The bacterial large ribosomal subunit protein bL12 posed a problem of mixed chemistry. The site combined greasy helical surfaces with a stretch rich in lysine and arginine, so a binder had to cover nonpolar side chains while accommodating the charges beside them. All structures and effects on binding reported here came from computation rather than experiment.

Target sequence: MADITKDQVVDFIANMSVLEMSELVKEMEEKFGVSAAAAAVAAPVAGGGESEAAAEEKTEFDVILTSFGEKKINVIKEVRSITGLGLKEAKEAVESAPKAIKEGVSKEEAEEVKKKLEEAGASTEIK

Starting binder sequence: SPGHISDPELRRILMPEMDIFLPVAEKLSKLLKMFLGPKLTKRIMRKAEDRFMDRLMEILKNN

In silico complex, binder last:
Amino acid sequence: MADITKDQVVDFIANMSVLEMSELVKEMEEKFGVSAAAAAVAAPVAGGGESEAAAEEKTEFDVILTSFGEKKINVIKEVRSITGLGLKEAKEAVESAPKAIKEGVSKEEAEEVKKKLEEAGASTEIK
Amino acid sequence: SPGHISDPELRRILMPEMDIFLPVAEKLSKLLKMFLGPKLTKRIMRKAEDRFMDRLMEILKNN
């Protein structure tokens, strides 16, 4: 029997449909006697905010998503790409507009981010 | 164009697909983290989200 690599596991699961993922969840819960819904697991990842930006002058800029416009899905994709957020978080950020998408970045980066978001259909502001 | 769906209406129809995907993906992520650890799980779920978004964008481009 051929050995299975981590990359093969990643590709197999990542290529699953929503139905296949749901079936996998059910099988894991049954075979291992656990429930993802009943697990009261405290996720301590919310505490790791290390955005330490000491901006004194207008050398650092914020990019504000003011509106997602007519192409919400496209904007979510771009926000996810620009920020590295998970899909759920990117969707929530876009739906919370007006919201800062990038903070404390150079003017050049702010303009690039603004360009990408506006190409996706959003309205943005640099402050 | 006969029988077309406008882009804004198509986008409204596709948002519920995201609302179906996200809860299932979240449950799978929690289960995978228990057995595979956070690093491998993050790789898996990032790729799954990428593929899901690519399929939505492909639908939008082809319609």
């Amino acid at each position: 029997m051929a050995d299975i690599t981590k990359d093969q596991v990643v590709d197999f699961i990542a290529n699953m449909s929503v139905l296949e993922m749901s079936e996998l969840v059910k099988e894991m819960e049954e075979k291992f006697g656990v429930s993802a819904a009943a697990a009261a697991v405290a996720a301590p990842v919310a505490g790791g905010g290390e955005s330490e930006a000491a901006a004194e002058e207008k050398t650092e800029f914020d990019v504000i998503l003011t509106s997602f416009g007519e192409k919400k899905i496209n904007v979510i994709k771009e926000v996810r790409s620009i920020t590295g957020l998970g899909l759920k978080e990117a969707k929530e950020a876009v739906e919370s507009a007006p919201k800062a998408i990038k903070e404390g970045v150079s003017k050049e980066e702010a303009e690039e981010v603004k360009k990408k978001l506006e190409e996706a259909g959003a309205s943005t502001e640099i402050k | 164009s006969p029988g077309h769906i406008s882009d804004p209406e198509l986008r409204r129809i596709l948002m519920p697909e995201m609302d179906i995907f996200l809860p299932v993906a979240e449950k799978l992520s929690k289960l995978l983290k228990m057995f595979l650890g956070p690093k491998l799980t993050k790789r898996i779920m990032r790729k799954a989200e990428d593929r899901f978004m690519d399929r939505l964008m492909e639908i939008l481009k082809n319609n």

The 63-residue minibinder met the target with two helices and served as the first working design. A script chose each round's substitutions and applied them to the working design, the best found up to that point.

## Round 1

With D19T, L22F, D50E and R51K, the predicted interface was far worse than the working design's. The binder's Asp19 and Asp50 had formed salt bridges with target Lys91 and Arg80, its Leu22 had rested on target Leu87 and Lys88, and its Arg51 had hydrogen-bonded to target Asn15. The variant had no reliable placement, so the damage could not be traced.

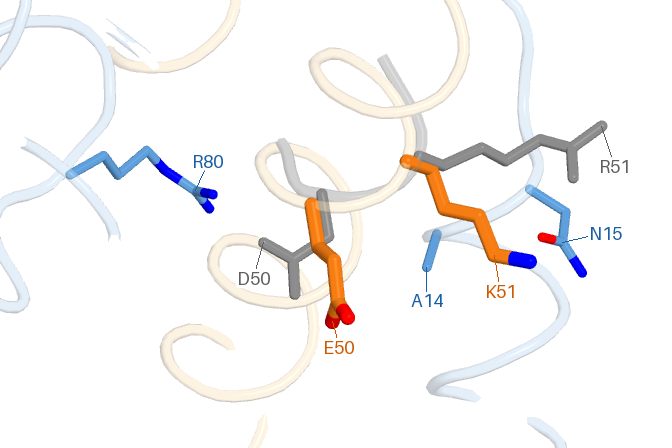
R51K and D50E near target Ala14, Asn15 and Arg80, with the variant overlaid on the earlier pose, old side chains gray, new ones orange and target residues blue. The close-ups each come from a single predicted structure, whose polar contacts are dashed; the text counts only contacts that most of the models share.

## Round 2

Versus the working design, L14A with M53A was predicted to bind far worse. The binder's Leu14 had only grazed target Ile73, whereas its Met53 had lain against target Lys77 and Leu87. Losing the methionine's packing was a plausible cause, but the substitutions came together and yielded no dependable pose.

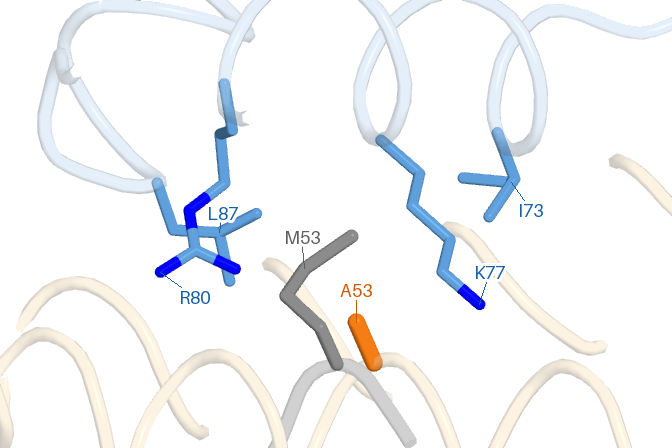
M53A with target Ile73, Lys77, Arg80 and Leu87.

## Round 3

The K47R and M53Q variant lost much of its predicted affinity, and its position on the target was again uncertain. The binder's Lys47 had touched target Val10 and Ala14 and paired with target Asp11. Arginine preserved that charge, while glutamine made binder position 53 polar, so suspicion fell again on the loss of methionine.

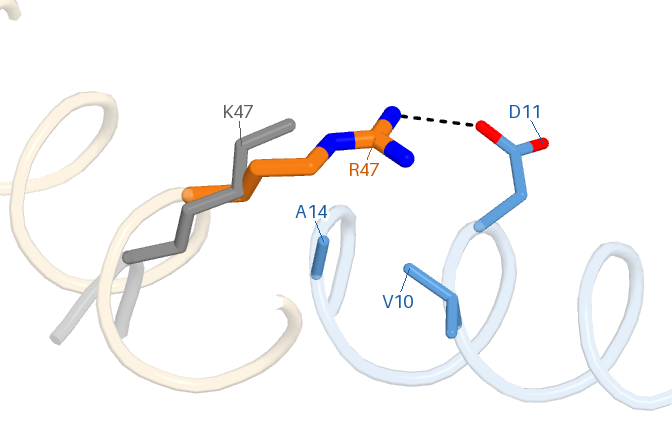
K47R with target Val10, Asp11 and Ala14.

## Round 4

K47S was computed to be about as strong a binder as the working design. Serine gave up the salt bridge to target Asp11 and scarcely reached target Val10 and Ala14, suggesting that the lysine's contacts were dispensable. The starting sequence remained the working design.

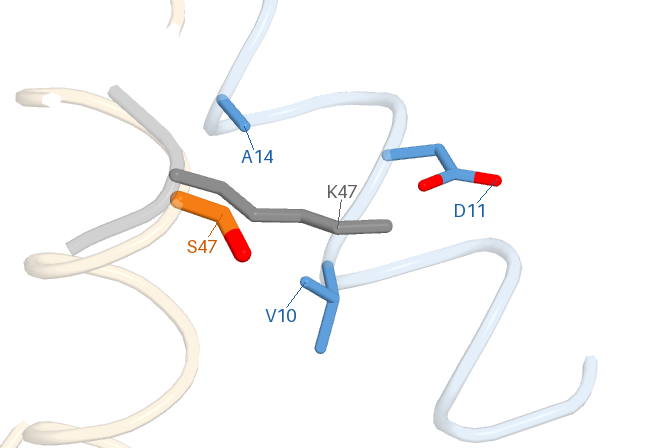
K47S with target Val10, Asp11 and Ala14.

## Round 5

In the A48L variant, the modelled association was about as strong as before. Alanine had touched only target Ala14, and leucine also reached target Ile13 and Met21. Among other shifts, binder Lys47 lost its salt bridge. The extra nonpolar contact brought no net benefit and was not kept.

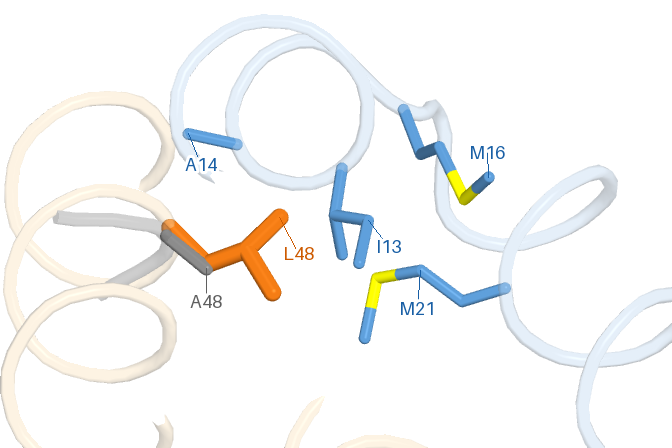
A48L with target Ile13, Ala14, Met16 and Met21.

## Round 6

L31M was predicted to bind about as tightly as the working design. Methionine retained the leucine's contacts with target Val25, Met28, Glu29 and Ala36 and added Val34, while binder Leu40 lost touch with target Lys6. Either nonpolar side chain seemed to suit this patch, and leucine stayed.

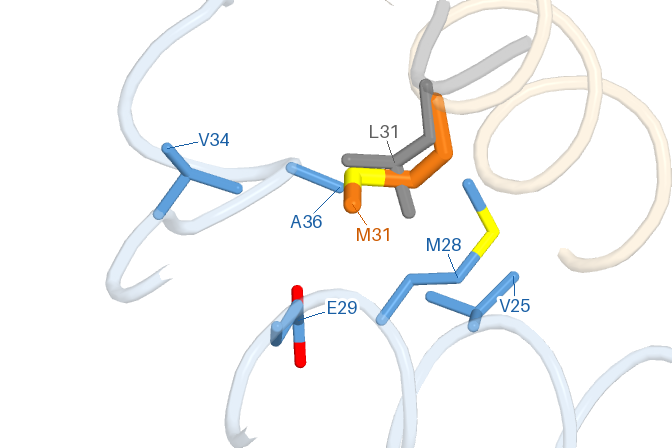
L31M with target Val25, Met28, Glu29, Val34 and Ala36.

## Round 7

D7E gave a better predicted interface and became the working design. The binder's Asp7 had made no lasting contact, the longer glutamate merely brushed target Glu70, and binder Met15 lost contact with target Ile76. These contacts did not explain the gain.

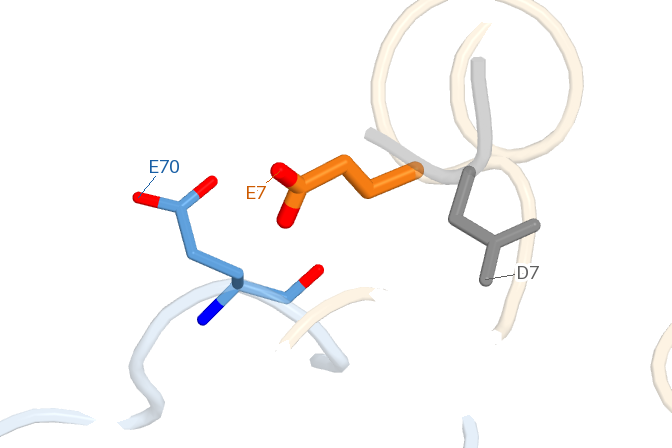
D7E with target Glu70.

## Round 8

Against the new working design, L14V was predicted to bind worse and was dropped. Both side chains touched target Ile73, and binder Arg46 gained a hydrogen bond to the backbone of target Arg80. Valine's shorter reach or lower helix propensity may have mattered, since no contact was lost.

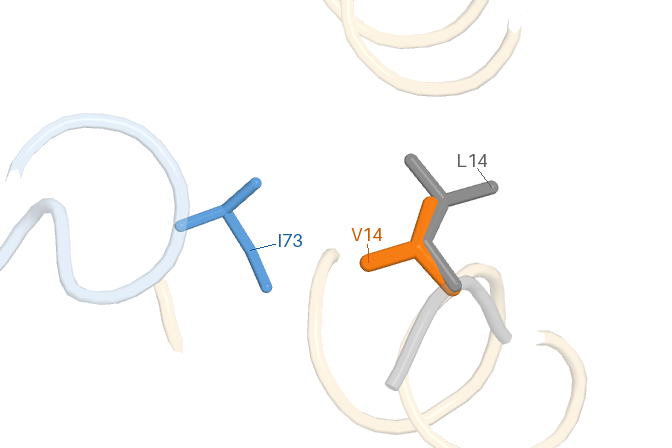
L14V with target Ile73.

## Round 9

The R11Q and L60I variant gained predicted affinity and became the working design. The binder's Arg11 had touched target Glu70 and Lys72, hydrogen-bonding to the Glu70 backbone. Glutamine instead lay against target Lys71 and Ile73 and formed hydrogen bonds to Asn74 and the backbone of Lys72 and Ile73. Binder position 60 kept its contact with target Ile73, while binder Glu7 settled against target Lys71 and binder Met15 regained target Ile76.

A neutral amide, able to donate and accept hydrogen bonds, plausibly suited this lysine-rich segment better than another positive charge. Neither substitution was tested alone, however.

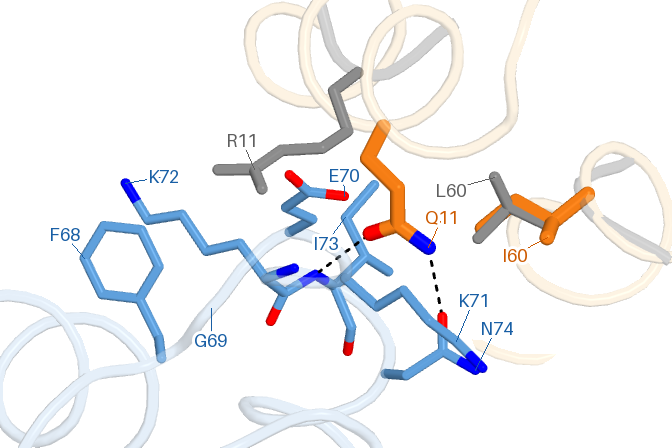
R11Q and L60I with the target stretch from Phe68 to Asn74.

## Round 10

E7M with K30R was computed to be essentially no different in binding and was not adopted. Methionine lay against target Lys71 as glutamate had, hinting that the negative charge was unnecessary. Binder Lys30 had touched target Ala36, whereas arginine hydrogen-bonded to that residue's backbone and touched target Ala38.

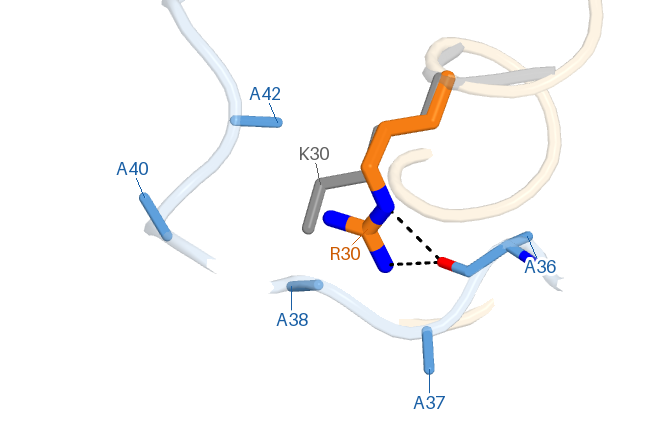
K30R with target Ala36, Ala37, Ala38, Ala40 and Ala42.

## Round 11

With Q11Y and L31R, the modelled association was weaker, and the working design stood. Tyrosine kept a hydrogen bond to target Asn74 but lost the glutamine's two backbone partners. Arginine formed a salt bridge with target Glu29 but gave up the leucine's packing on target Val25 and Ala36. Either loss could have outweighed the new ion pair.

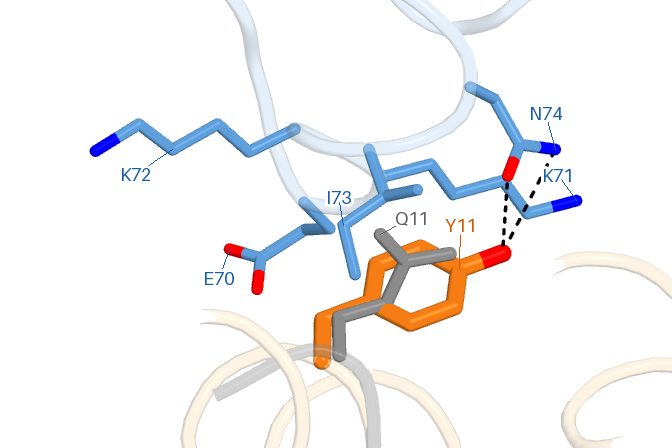
Q11Y with target Glu70, Lys71, Lys72, Ile73 and Asn74.

## Round 12

L56F with M57F was predicted to bind less tightly and was set aside. Binder position 56 still touched target Ile73, and position 57 added that residue to its contacts with target Asn74 and Lys77. However, binder Ile60 lost target Ile73 and binder Met15 lost target Ile76, suggesting that the two rings crowded out their neighbours.

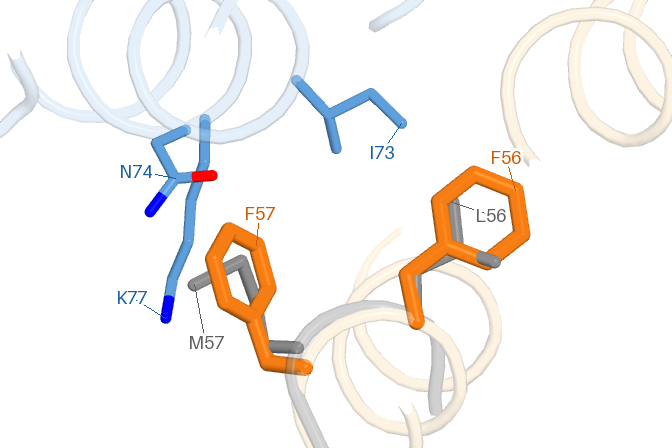
M57F and L56F with target Ile73, Asn74 and Lys77.

## Round 13

R46D left the predicted interface about equal and was not retained. The binder's Arg46 had lain against the like-charged target Arg80 and hydrogen-bonded to the backbone of target Gly84 and Leu85. Aspartate kept only the hydrogen bond from its own backbone to Arg80. Relief of repulsion may have offset the lost contacts.

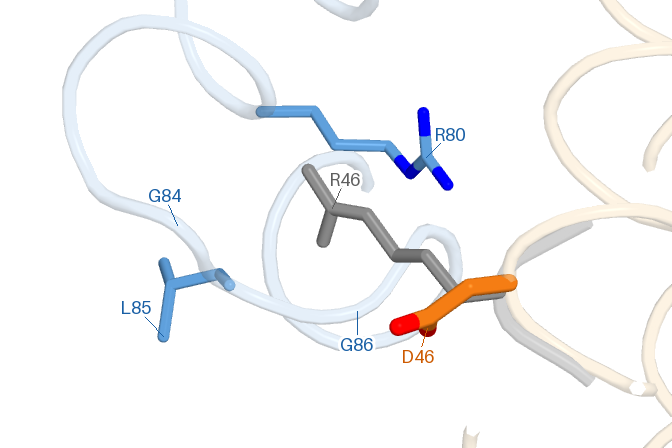
R46D with target Arg80, Gly84, Leu85 and Gly86.

## Round 14

Versus the working design, D54N was expected to bind about equally well. Aspartate and asparagine both made only glancing contact with target Lys77, so the charge apparently contributed little. The working design was unchanged.

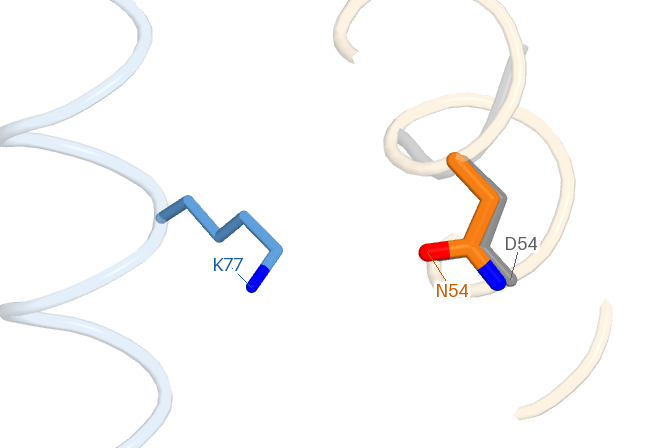
D54N with target Lys77.

## Round 15

The P16R variant roughly kept its predicted affinity and was not adopted in this round. Neither side chain made steady contact with the target. Binder Pro8 and Leu32 lost touch with target Glu70 and Met28, respectively, without evident cost.

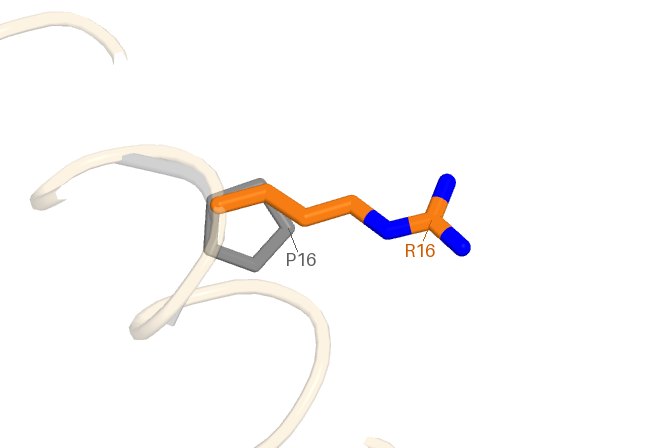
P16R, with no target residue close enough to be drawn.

## Round 16

L22A with L32D was computed to be a far weaker binder and was discarded. Alanine still touched target Leu87 and Lys88, though with less surface to offer. Binder Leu32 had nestled against target Ile13 and Met28, whereas aspartate hardly reached Met28. Binder Val24 and Leu31 also lost contacts, and binder Asp19 approached the like-charged target Glu95. Placing a carboxylate on a greasy patch was a likely contributor, although it was not isolated.

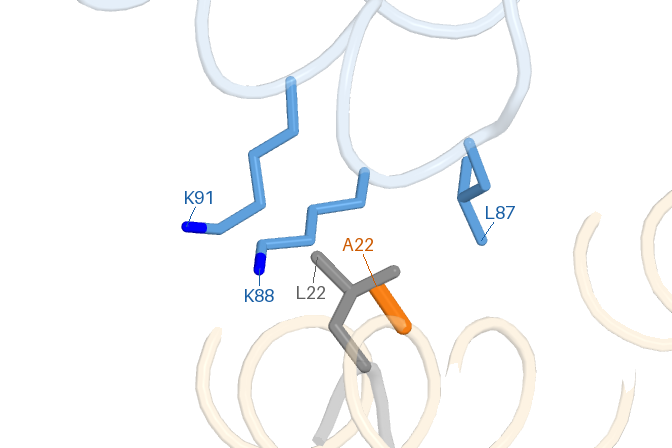
L22A with target Leu87, Lys88 and Lys91.

## Round 17

With I13R, P16R, R46F and E49D, the modelled association was stronger, and this variant became the working design. Binder positions 13 and 16 stayed clear of the target. Asp49 preserved the glutamate's salt bridge to target Arg80 and its packing and backbone hydrogen bond with target Leu87. Phe46 traded the arginine's hydrogen bonds to the target loop for packing against Gly84, Leu85 and Gly86, while still touching target Arg80.

Glycines leave backbone exposed for a flat ring to cover. Removing repulsion while adding such packing might explain why this variant advanced when R46D had not, but the credit could not be divided among the substitutions.

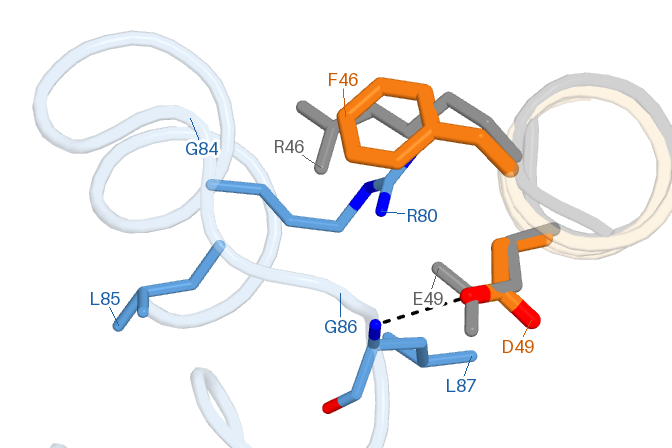
R46F and E49D with target Arg80, Gly84, Leu85, Gly86 and Leu87.

## Round 18

L28Y was predicted to bind less tightly than the working design and was rejected. Tyrosine kept the leucine's contacts with target Met21, Leu24 and Val25 and added Ile13. Yet binder Lys27, Leu31 and Leu32 each lost a contact, suggesting that the larger ring pushed this part of the helix out of place.

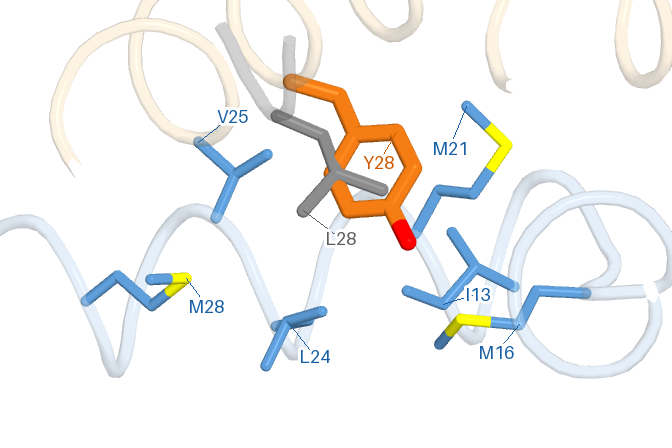
L28Y with target Ile13, Met16, Met21, Leu24, Val25 and Met28.

## Round 19

V24P, L40V, F46K and M53A together gave a far worse predicted interface. Proline, which tends to disrupt helices, kept target Ser22 but lost the valine's contacts with target Val18 and Met21. Binder Val40 still touched target Lys6. Lys46 lost the ring's packing on the target loop, Ala53 lost target Lys77 and Leu87, and binder Asp49 lost its salt bridge to target Arg80. No single cause could be separated.

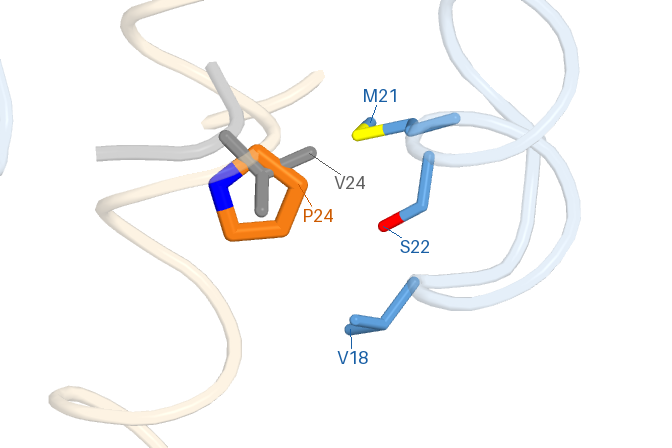
V24P with target Val18, Met21 and Ser22.

## The final design

The round 17 design was the best overall, with a confidently modelled interface and far better predicted binding than the start. It carried D7E, R11Q, I13R, P16R, R46F, E49D and L60I.

Final binder sequence: SPGHISEPELQRRLMREMDIFLPVAEKLSKLLKMFLGPKLTKRIMFKADDRFMDRLMEIIKNN

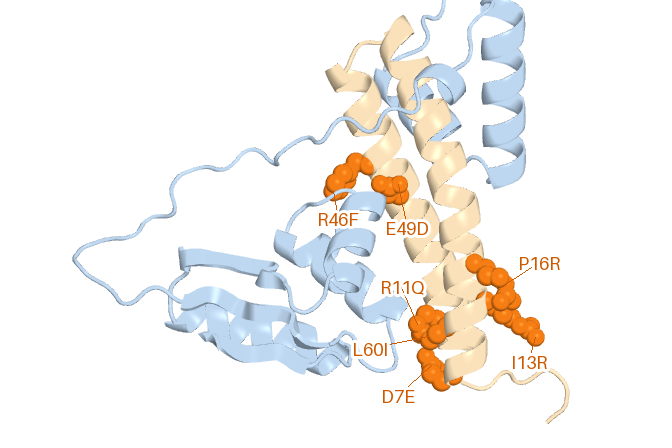
The final complex, with the target pale blue, the binder pale orange and side chains that differ from the start as orange spheres.

## What the target wanted

The predictions favored nonpolar side chains of matching size on two surfaces. Binder Phe21, Val24, Leu28, Leu31, Leu32 and Phe35 covered the target helices from Ile13 to Phe32. Binder Leu14, Met15, Met18, Leu22, Met53, Leu56, Met57 and Ile60 covered the region around target Ile73, Ile76, Lys77 and Leu87. Every variant replacing binder Met53 or Leu22 fared far worse, though always alongside other substitutions.

Around these surfaces, the favored design placed a neutral hydrogen-bonding amide at binder position 11, an aromatic ring at 46, and carboxylates at 19, 26, 49 and 50 facing target Lys91, Lys88 and Arg80. Binder Lys47 and Asp54 appeared replaceable.

The predictions disfavored valine at binder position 14, tyrosine at 28 and paired phenylalanines at 56 and 57. More tentatively, they argued against charges at 31 and 32 and proline at 24. An added contact was not enough by itself, particularly when neighbouring residues lost theirs.